Substitutions in an antibody Fv designed against a PqqD family protein

The target is an HPr-rel-A system PqqD family protein from the Terrabacteria group: MSLFQLVEHAVFDTTDGDGVLLDGLSGYYFHLNPVATRMLEAALCYPTLDEVVARLHDAIEADDATLRDGVSLLQAQLRVHHLLVNEKGTAIS

The starting Fv, with its heavy (H:) and light (L:) chains each numbered sequentially, is: VH: QVQLQQSGAELVRPGTSVKVSCKASGYNLTNYRSQWIKQRPGQGLEWIGVILPLFDLTDYNANFKGKATLTADKSSSIVYMQLSSLTSDDSAVYFCARYARTVGHSLDYWGQGTTLTVSS VL: DVVMTQTPLSLPVSLGDQASISCSSSQSLLDSGGGGHLHWYLQKPGQSPKLLIYKASNRASGVPDRFSGSGSGTYFTLKISRVEAEDLGVYFCSQSDIYRTTFGGGTKLEIK

Predicted complex (target, then binder):
Amino acid sequence: MSLFQLVEHAVFDTTDGDGVLLDGLSGYYFHLNPVATRMLEAALCYPTLDEVVARLHDAIEADDATLRDGVSLLQAQLRVHHLLVNEKGTAIS
Amino acid sequence: QVQLQQSGAELVRPGTSVKVSCKASGYNLTNYRSQWIKQRPGQGLEWIGVILPLFDLTDYNANFKGKATLTADKSSSIVYMQLSSLTSDDSAVYFCARYARTVGHSLDYWGQGTTLTVSS
Amino acid sequence: DVVMTQTPLSLPVSLGDQASISCSSSQSLLDSGGGGHLHWYLQKPGQSPKLLIYKASNRASGVPDRFSGSGSGTYFTLKISRVEAEDLGVYFCSQSDIYRTTFGGGTKLEIK
């Protein structure tokens, strides 16, 4: 089970390198820069924050605390917009 | 030392746009969230939004969606806030502030403020 | 959104008095196992806000020990044991979680 699980009506597209995340029910839409796109891809593939951060270190030059903070903020955004399957407020920090 | 230096006061006409800058020194702006806060004369503080420049992750108070746009120039250590379609309701002092993980997710350093006056 | 309510709106004091400012939240805060954390800021005349108390009761660096914060759940208090001239200004409570920040309406501490 991955760290993030998107709801079924969410569409994540990375065709142009930059990710686009669309909520098919509400029409909510946001664009991710290349670094944030790598972060969401890792969170959708790996089950723990430690594994996600380890994967991000292969692609992104940033310290551990910065990568963890980015994942926290993205998770909070996805929860506010009801894009995660589990809406229970599990803190990553 | 940590310092946030904002651009100077702006006097602008309704219907125009303005871009306020916030230059960070003493820390790596790219790795820290920056937040923006509005204060109308004699009134309280209203949160506008947040940016984490490394990821270009932004989010906004619903009252400011479509009004405010946050961006960053990582090489210059500057965060920007653009306000569009200005009206007299936008006349206020605007602050940038640093998000501090180690002090409970509080705003531990603030810029000096930028006064925006929108006059017809 | 978490609504923060401060009382009083204005608090006239004499120098040397004790002062007490209250803040309530529409939702339980993390300082009691709920949502975000409660903070206090002071905005002196003509200045930007400055962090005073974080996580309900922790003084920020350089803040004198005459300032103390307490409370949990939905009700929080900032106390000043002996008001000095440098303490005058507007006090704001705030809640923040990892995503959003909201502020109380402010309390003006001023001379009688």

Every structure described here, and every gain or loss, is a computational estimate rather than a measurement.

The first trial substitutes L to I at position H:52, in CDR-H2, and gives a predicted loss. The leucine rests against target D69 and L73, whereas the isoleucine variant cannot be placed on the target with confidence. The two side chains are the same size, so shape is the likely issue: isoleucine branches closer to the backbone and may fit this surface less well. The starting design remains the running best.

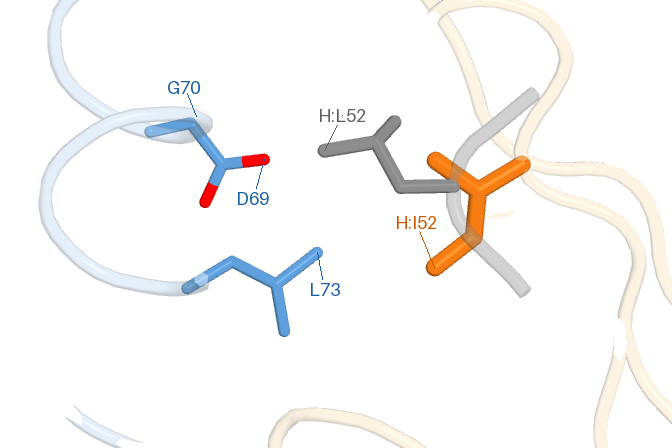
L to I at position H:52, with the old side chain in gray, the new one in orange, and target D69, G70 and L73 in blue. Here and below, any dashes link polar atoms that lie close in one sampled model; the discussion ignores those that don't recur across predictions.

Trial 2 combines D to P at position H:59 with Y to Q at position L:99, and the pair comes out ahead in the prediction. H:D59 has no stable contact with the target, but proline lies against target L73 and Q77. In CDR-L3, glutamine keeps the tyrosine's contact with target A76, adds L73 and hydrogen bonds to the backbone of Q77. Meanwhile, the backbone hydrogen bond from H:T58 to target Q77 is lost. Both new residues make new contacts, so this trial alone cannot assign the credit. Both go into the running best.

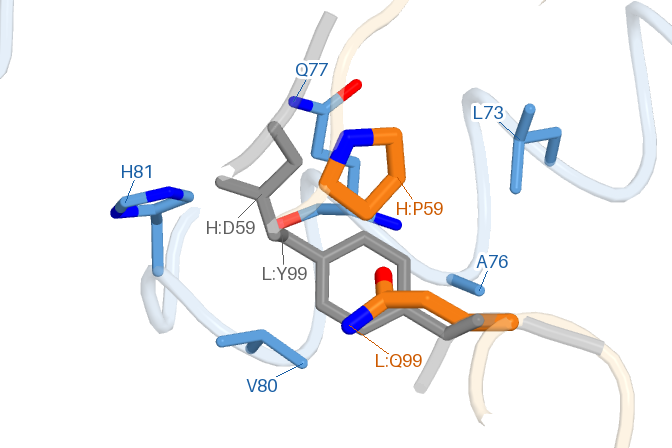
D to P at position H:59 and Y to Q at position L:99, with target L73, A76, Q77, V80 and H81.

In trial 3, L to Q at position H:54 and R to Y at position H:101 together are expected to reduce affinity sharply. H:L54 touches target V35 and makes a backbone hydrogen bond to target N33. H:R101, in CDR-H3, lies along target A65 and D69, hydrogen bonds to T66 and forms a salt bridge with D69. The variant has no reliable binding geometry. Losing either the hydrophobic contact or the charge pair could be responsible, and neither substitution is kept.

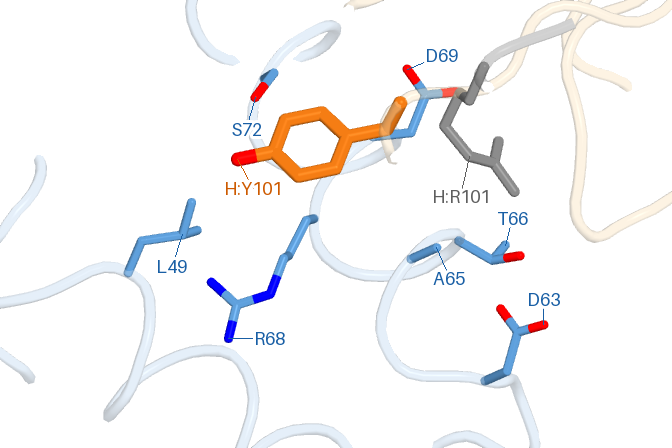
R to Y at position H:101, with nearby target residues including A65, T66, R68 and D69.

Trial 4, I to T at position L:98, brings a large predicted loss. Isoleucine sits against target S72, while threonine only grazes S72 and L73. The smaller, more polar side chain probably covers less of the helix surface, and no hydrogen bond appears in compensation. The isoleucine stays.

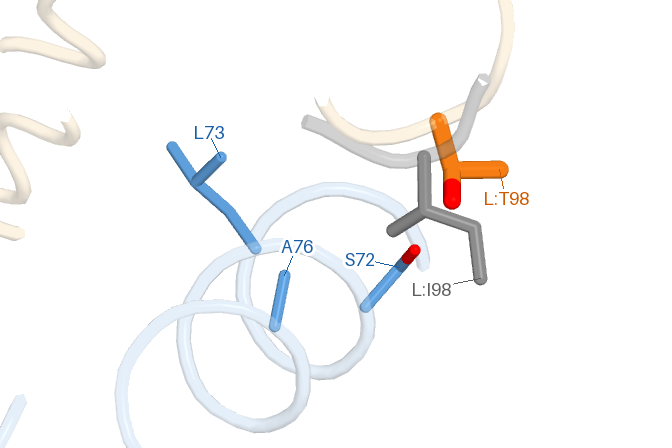
I to T at position L:98, beside target S72, L73 and A76.

With R to D at position H:33, trial 5 comes out behind in the prediction. This CDR-H1 arginine contacts target D69 and L73 and forms a salt bridge with D69. Aspartate still touches D69, but now sets one negative charge beside another, which is the likely cost. The surrounding contacts also shift: H:N31 leaves target T66, H:L57 picks up target G70, and L:I98 trades target S72 for D69 and L73. The running best is unchanged.

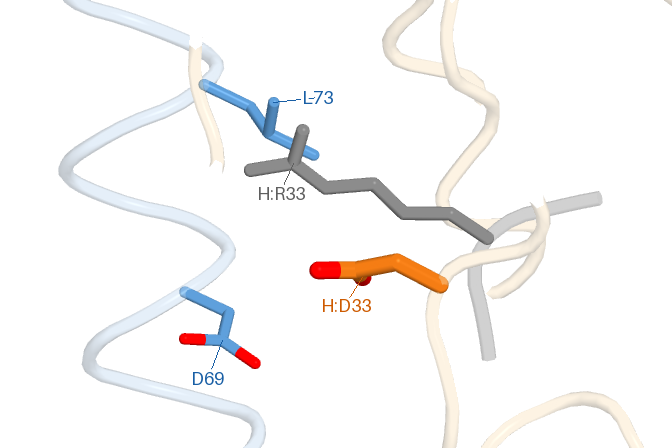
R to D at position H:33, with target D69 and L73.

Trial 6 makes the substitution L to V at position H:54, and the predicted loss is large. The backbone hydrogen bond to target N33 survives, but the side-chain contact with target V35 disappears. Valine is hydrophobic too, so the position seems to need leucine's reach as well as its nonpolar character. Leucine is retained.

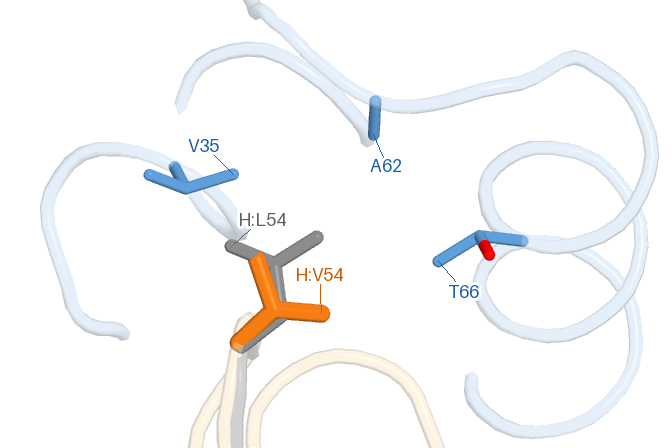
L to V at position H:54, with target V35, A62 and T66.

In trial 7, R to K at position H:33 is expected to reduce affinity greatly. Where arginine pairs with target D69 and leans on L73, lysine leaves the complex without a dependable model. Positive charge alone therefore seems insufficient. The broad, flat guanidinium group may supply packing and hydrogen bonding that an amine cannot, and the running best keeps it.

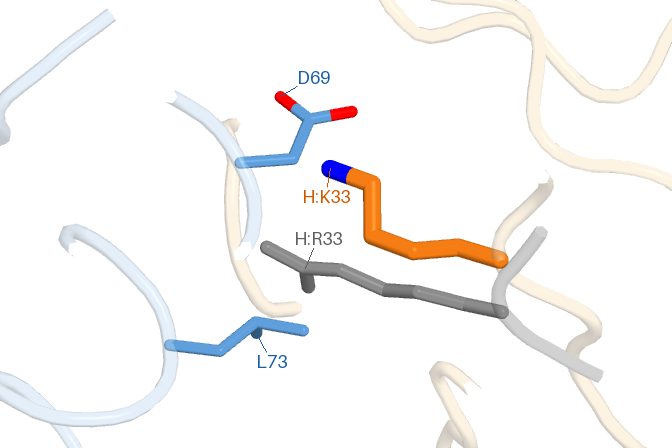
R to K at position H:33, with target D69 and L73.

Trial 8 returns Q to Y at position L:99, for a predicted gain. Glutamine's contact with target L73 and its hydrogen bond to the Q77 backbone give way to a ring lying against target A76 and V80. Covering these nonpolar side chains appears to be worth more than the contacts given up. This new running best differs from the start only by H:P59, which shows that the proline is favorable by itself and suggests that it carried the glutamine in trial 2.

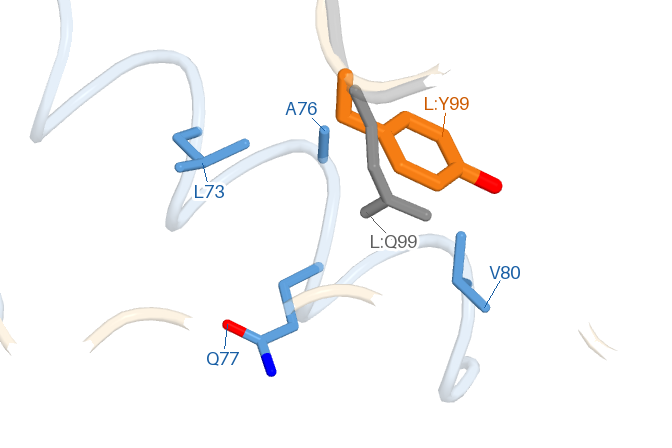
Q to Y at position L:99, with target L73, A76, Q77 and V80.

R to S at position H:101 puts trial 9 far behind in the prediction. In the running best, the arginine lies against target D69 and forms a salt bridge with it. Serine is short and uncharged, and no trustworthy placement emerges for the variant. This points to a need for arginine's length, its charge or both, and the substitution is dropped.

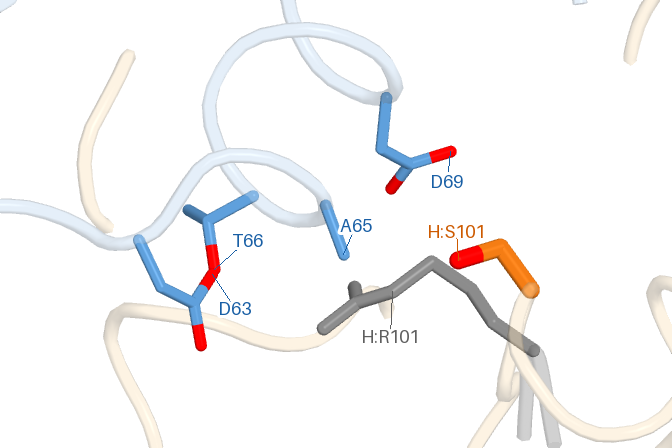
R to S at position H:101, with target D63, A65, T66 and D69.

Trial 10 introduces S to F at position L:96, which is expected to enhance affinity. Serine only brushes target I92, and phenylalanine makes no persistent target contact, so direct interactions do not explain the gain. Elsewhere, H:T58 recovers its backbone hydrogen bond to target Q77, L:I98 moves from target S72 to A91, and both H:H105 and L:H37 lose touch with target I92. The ring may act indirectly, by altering how CDR-L3 sits. It joins the running best.

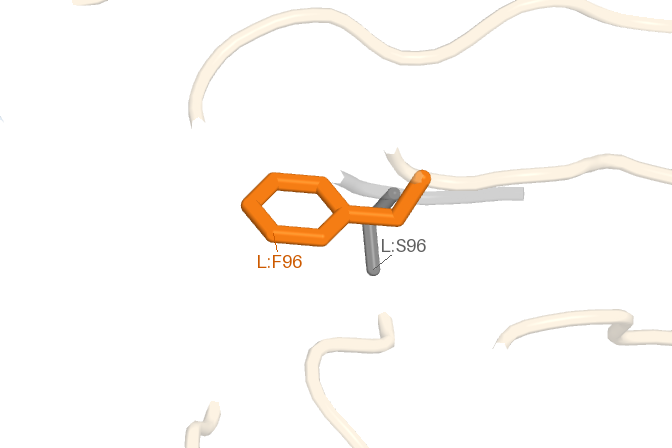
S to F at position L:96, with no target residue near enough to be drawn.

Trial 11 pairs V to I at position H:50 with P to V at position H:53, and the result is a predicted loss. The original residues are marginal to the interface, with H:V50 just reaching target L73 and H:P53 just reaching target N33. Neither replacement holds a contact, although L:Y99 gains one with target L73. These small differences explain little. Extra bulk at H:50 or the loss of proline's rigidity could disturb CDR-H2, but the effects cannot be separated, and both substitutions are discarded.

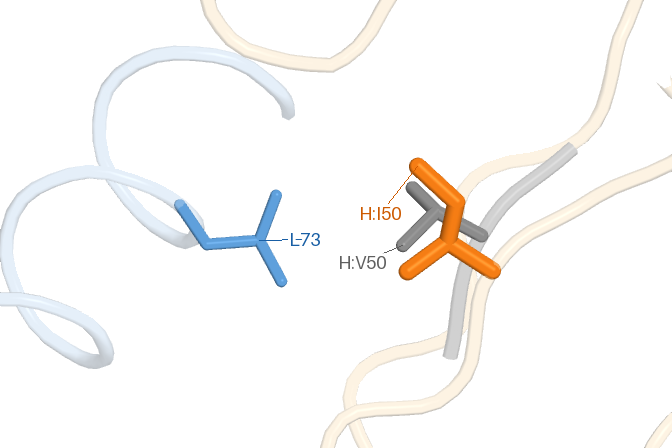
V to I at position H:50, beside target L73.

In trial 12, L to P at position H:54 and F to L at position H:55 give a large predicted loss. Both original residues make backbone hydrogen bonds to target N33 and touch V35, and the H:F55 ring also nestles among target A36, M39, L67 and G70. How the variant would sit is uncertain. Proline removes a backbone NH and constrains the loop, while leucine offers less surface to a largely hydrophobic pocket, so either could do the damage. Neither is carried forward.

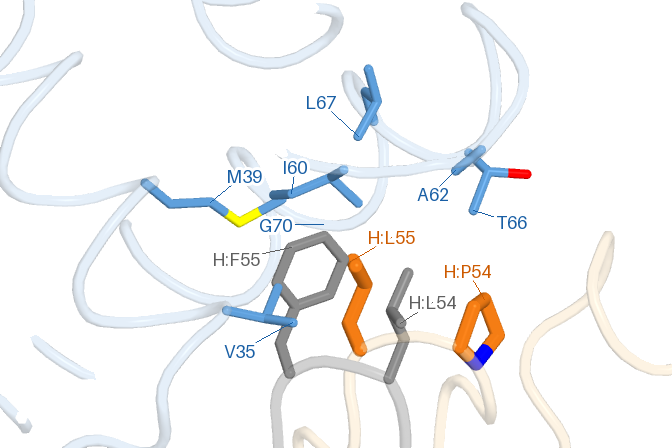
L to P at position H:54 and F to L at position H:55, with target residues including V35, M39, L67 and G70.

Trial 13, L to W at position H:57, comes out far behind in the prediction. The leucine meets target L73 and L74, an aliphatic side chain against an aliphatic patch. With tryptophan, no convincing complex is obtained. The indole is plausibly too bulky for the space beside the helix, and leucine stays in place.

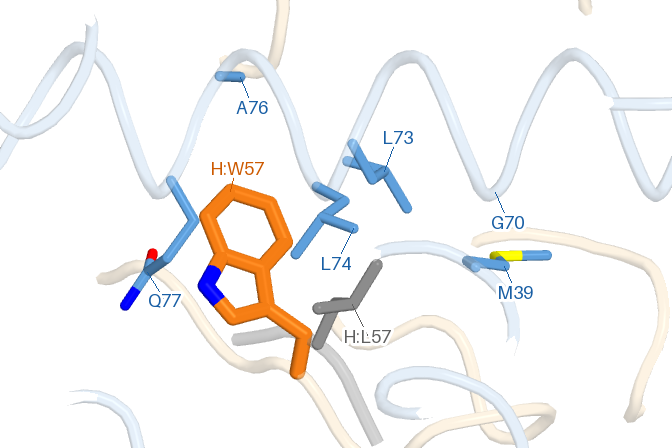
L to W at position H:57, with target residues including M39, G70, L73, L74 and Q77.

Trial 14 changes F to Y at position H:55 and is expected to reduce affinity markedly. The only addition is a hydroxyl, yet the well-defined seating of the ring among target V35, A36, M39, L67 and G70 gives way to an unreliable model. A snug, nonpolar pocket would offer that hydroxyl neither room nor a good partner, which would account for the result. The running best keeps phenylalanine.

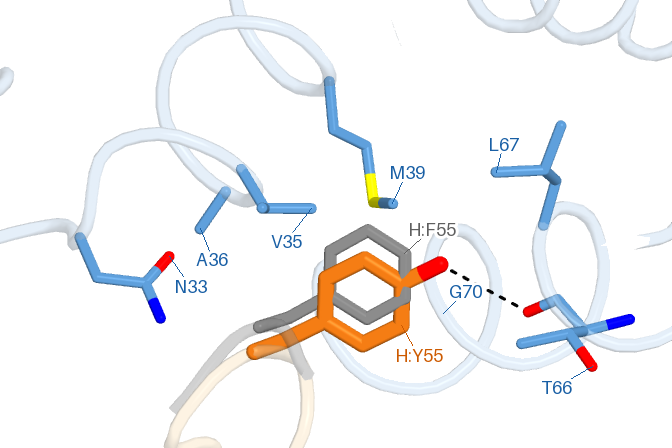
F to Y at position H:55, with target residues including V35, A36, M39, L67 and G70.

Trial 15 repeats R to K at position H:33 on the current running best, and again the predicted loss is large. This time the complex can be interpreted. Lysine keeps the contact and salt bridge with target D69 but lacks arginine's contact with L73, and H:D56 comes away from target N33. Arginine, which is retained, seems to be valuable because it engages the charged and the hydrophobic neighbor at once.

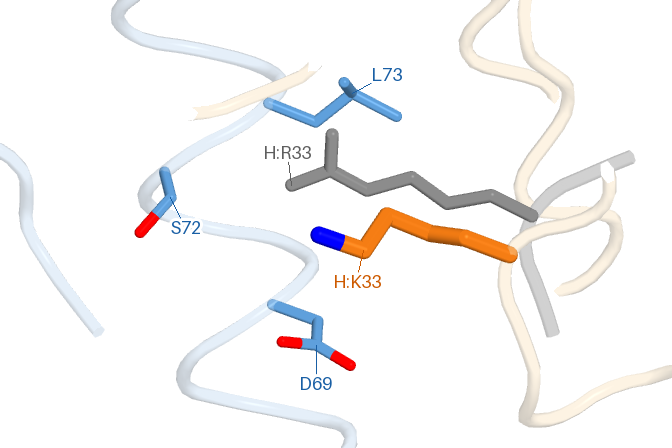
R to K at position H:33, with target D69, S72 and L73.

In trial 16, P to L at position H:59 comes out ahead in the prediction. Proline touches target L73 and Q77, and leucine keeps both while extending along the same helix face to A76 and V80. Elsewhere, H:N31 gains a backbone hydrogen bond to target T66, and H:R33 gains hydrogen bonds to target S72 and the D69 backbone. Some contacts are lost, namely H:F55 with target L67, H:D56 with target N33 and L:Y99 with target V80. The progression from aspartate through proline to leucine suggests that this position rewards nonpolar coverage of the helix. Leucine enters the running best.

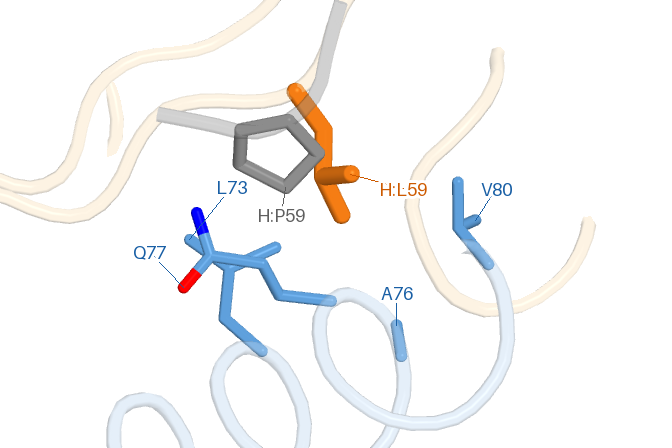
P to L at position H:59, with target L73, A76, Q77 and V80.

Trial 17 substitutes R to F at position H:101, for a predicted loss. Here the arginine runs past target A65, R68 and D69, forms its salt bridge with D69 and hydrogen bonds to the backbone of target S93. Phenylalanine keeps only the A65 contact. The hydrogen bonds just acquired by H:N31 and H:R33 also disappear, although H:R33 gains packing against target D69 and L:Y99 regains target V80. Bulk apparently cannot replace arginine's polar interactions, and the substitution is not kept.

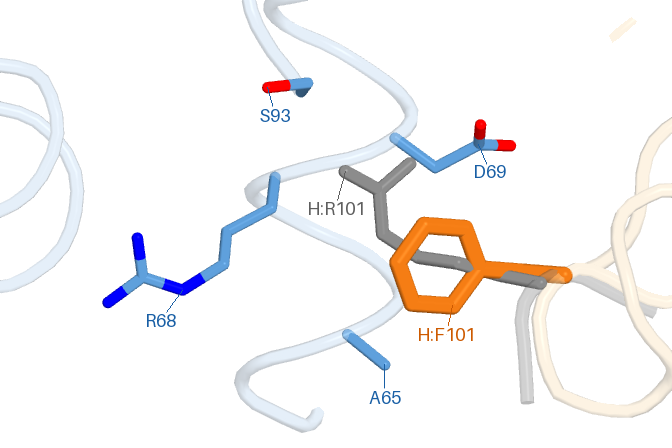
R to F at position H:101, with target A65, R68, D69 and S93.

The best design overall is the one from trial 16: VH: QVQLQQSGAELVRPGTSVKVSCKASGYNLTNYRSQWIKQRPGQGLEWIGVILPLFDLTLYNANFKGKATLTADKSSSIVYMQLSSLTSDDSAVYFCARYARTVGHSLDYWGQGTTLTVSS VL: DVVMTQTPLSLPVSLGDQASISCSSSQSLLDSGGGGHLHWYLQKPGQSPKLLIYKASNRASGVPDRFSGSGSGTYFTLKISRVEAEDLGVYFCSQFDIYRTTFGGGTKLEIK

It differs from the start by D to L at position H:59 and S to F at position L:96. Together these amount to a large predicted gain, and the interface is modelled with confidence.

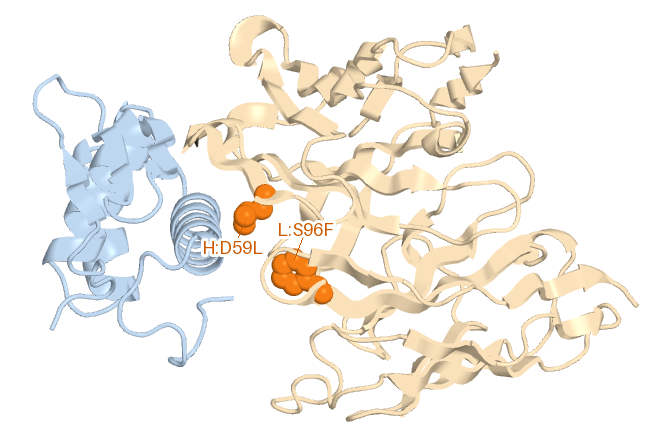
The whole final complex, with the target in pale blue, the binder in pale orange and the side chains that differ from the start as orange spheres.

The predictions favor a binder that follows the target helix from A65 to V80 and matches its chemistry along the way. Around target D69 they favor arginine at both H:33 and H:101, supported in the final model by hydrogen bonds from H:Y99 to D69 and from the H:N31 backbone to target T66. Along the nonpolar stretch of target L73, L74, A76 and V80, they favor leucines at H:52, H:57 and H:59 and tyrosine at L:99, with the H:T58 backbone bonded to target Q77. The adjoining patch around target V35 and M39 is best served by leucine at H:54 and phenylalanine at H:55. In CDR-L3, isoleucine is preferred to threonine at L:98, and phenylalanine helps at L:96 for reasons the contacts leave open.

The predictions disfavor placing a negative charge beside target D69 or replacing either arginine, even with lysine at H:33. They also disfavor a hydroxyl on the H:55 ring, a shorter side chain at H:54, a much larger one at H:57 and altered branching at H:52. Against this target, even conservative substitutions at established contacts are predicted to be costly, and the lasting gains come at neighboring positions that begin with little or no contact.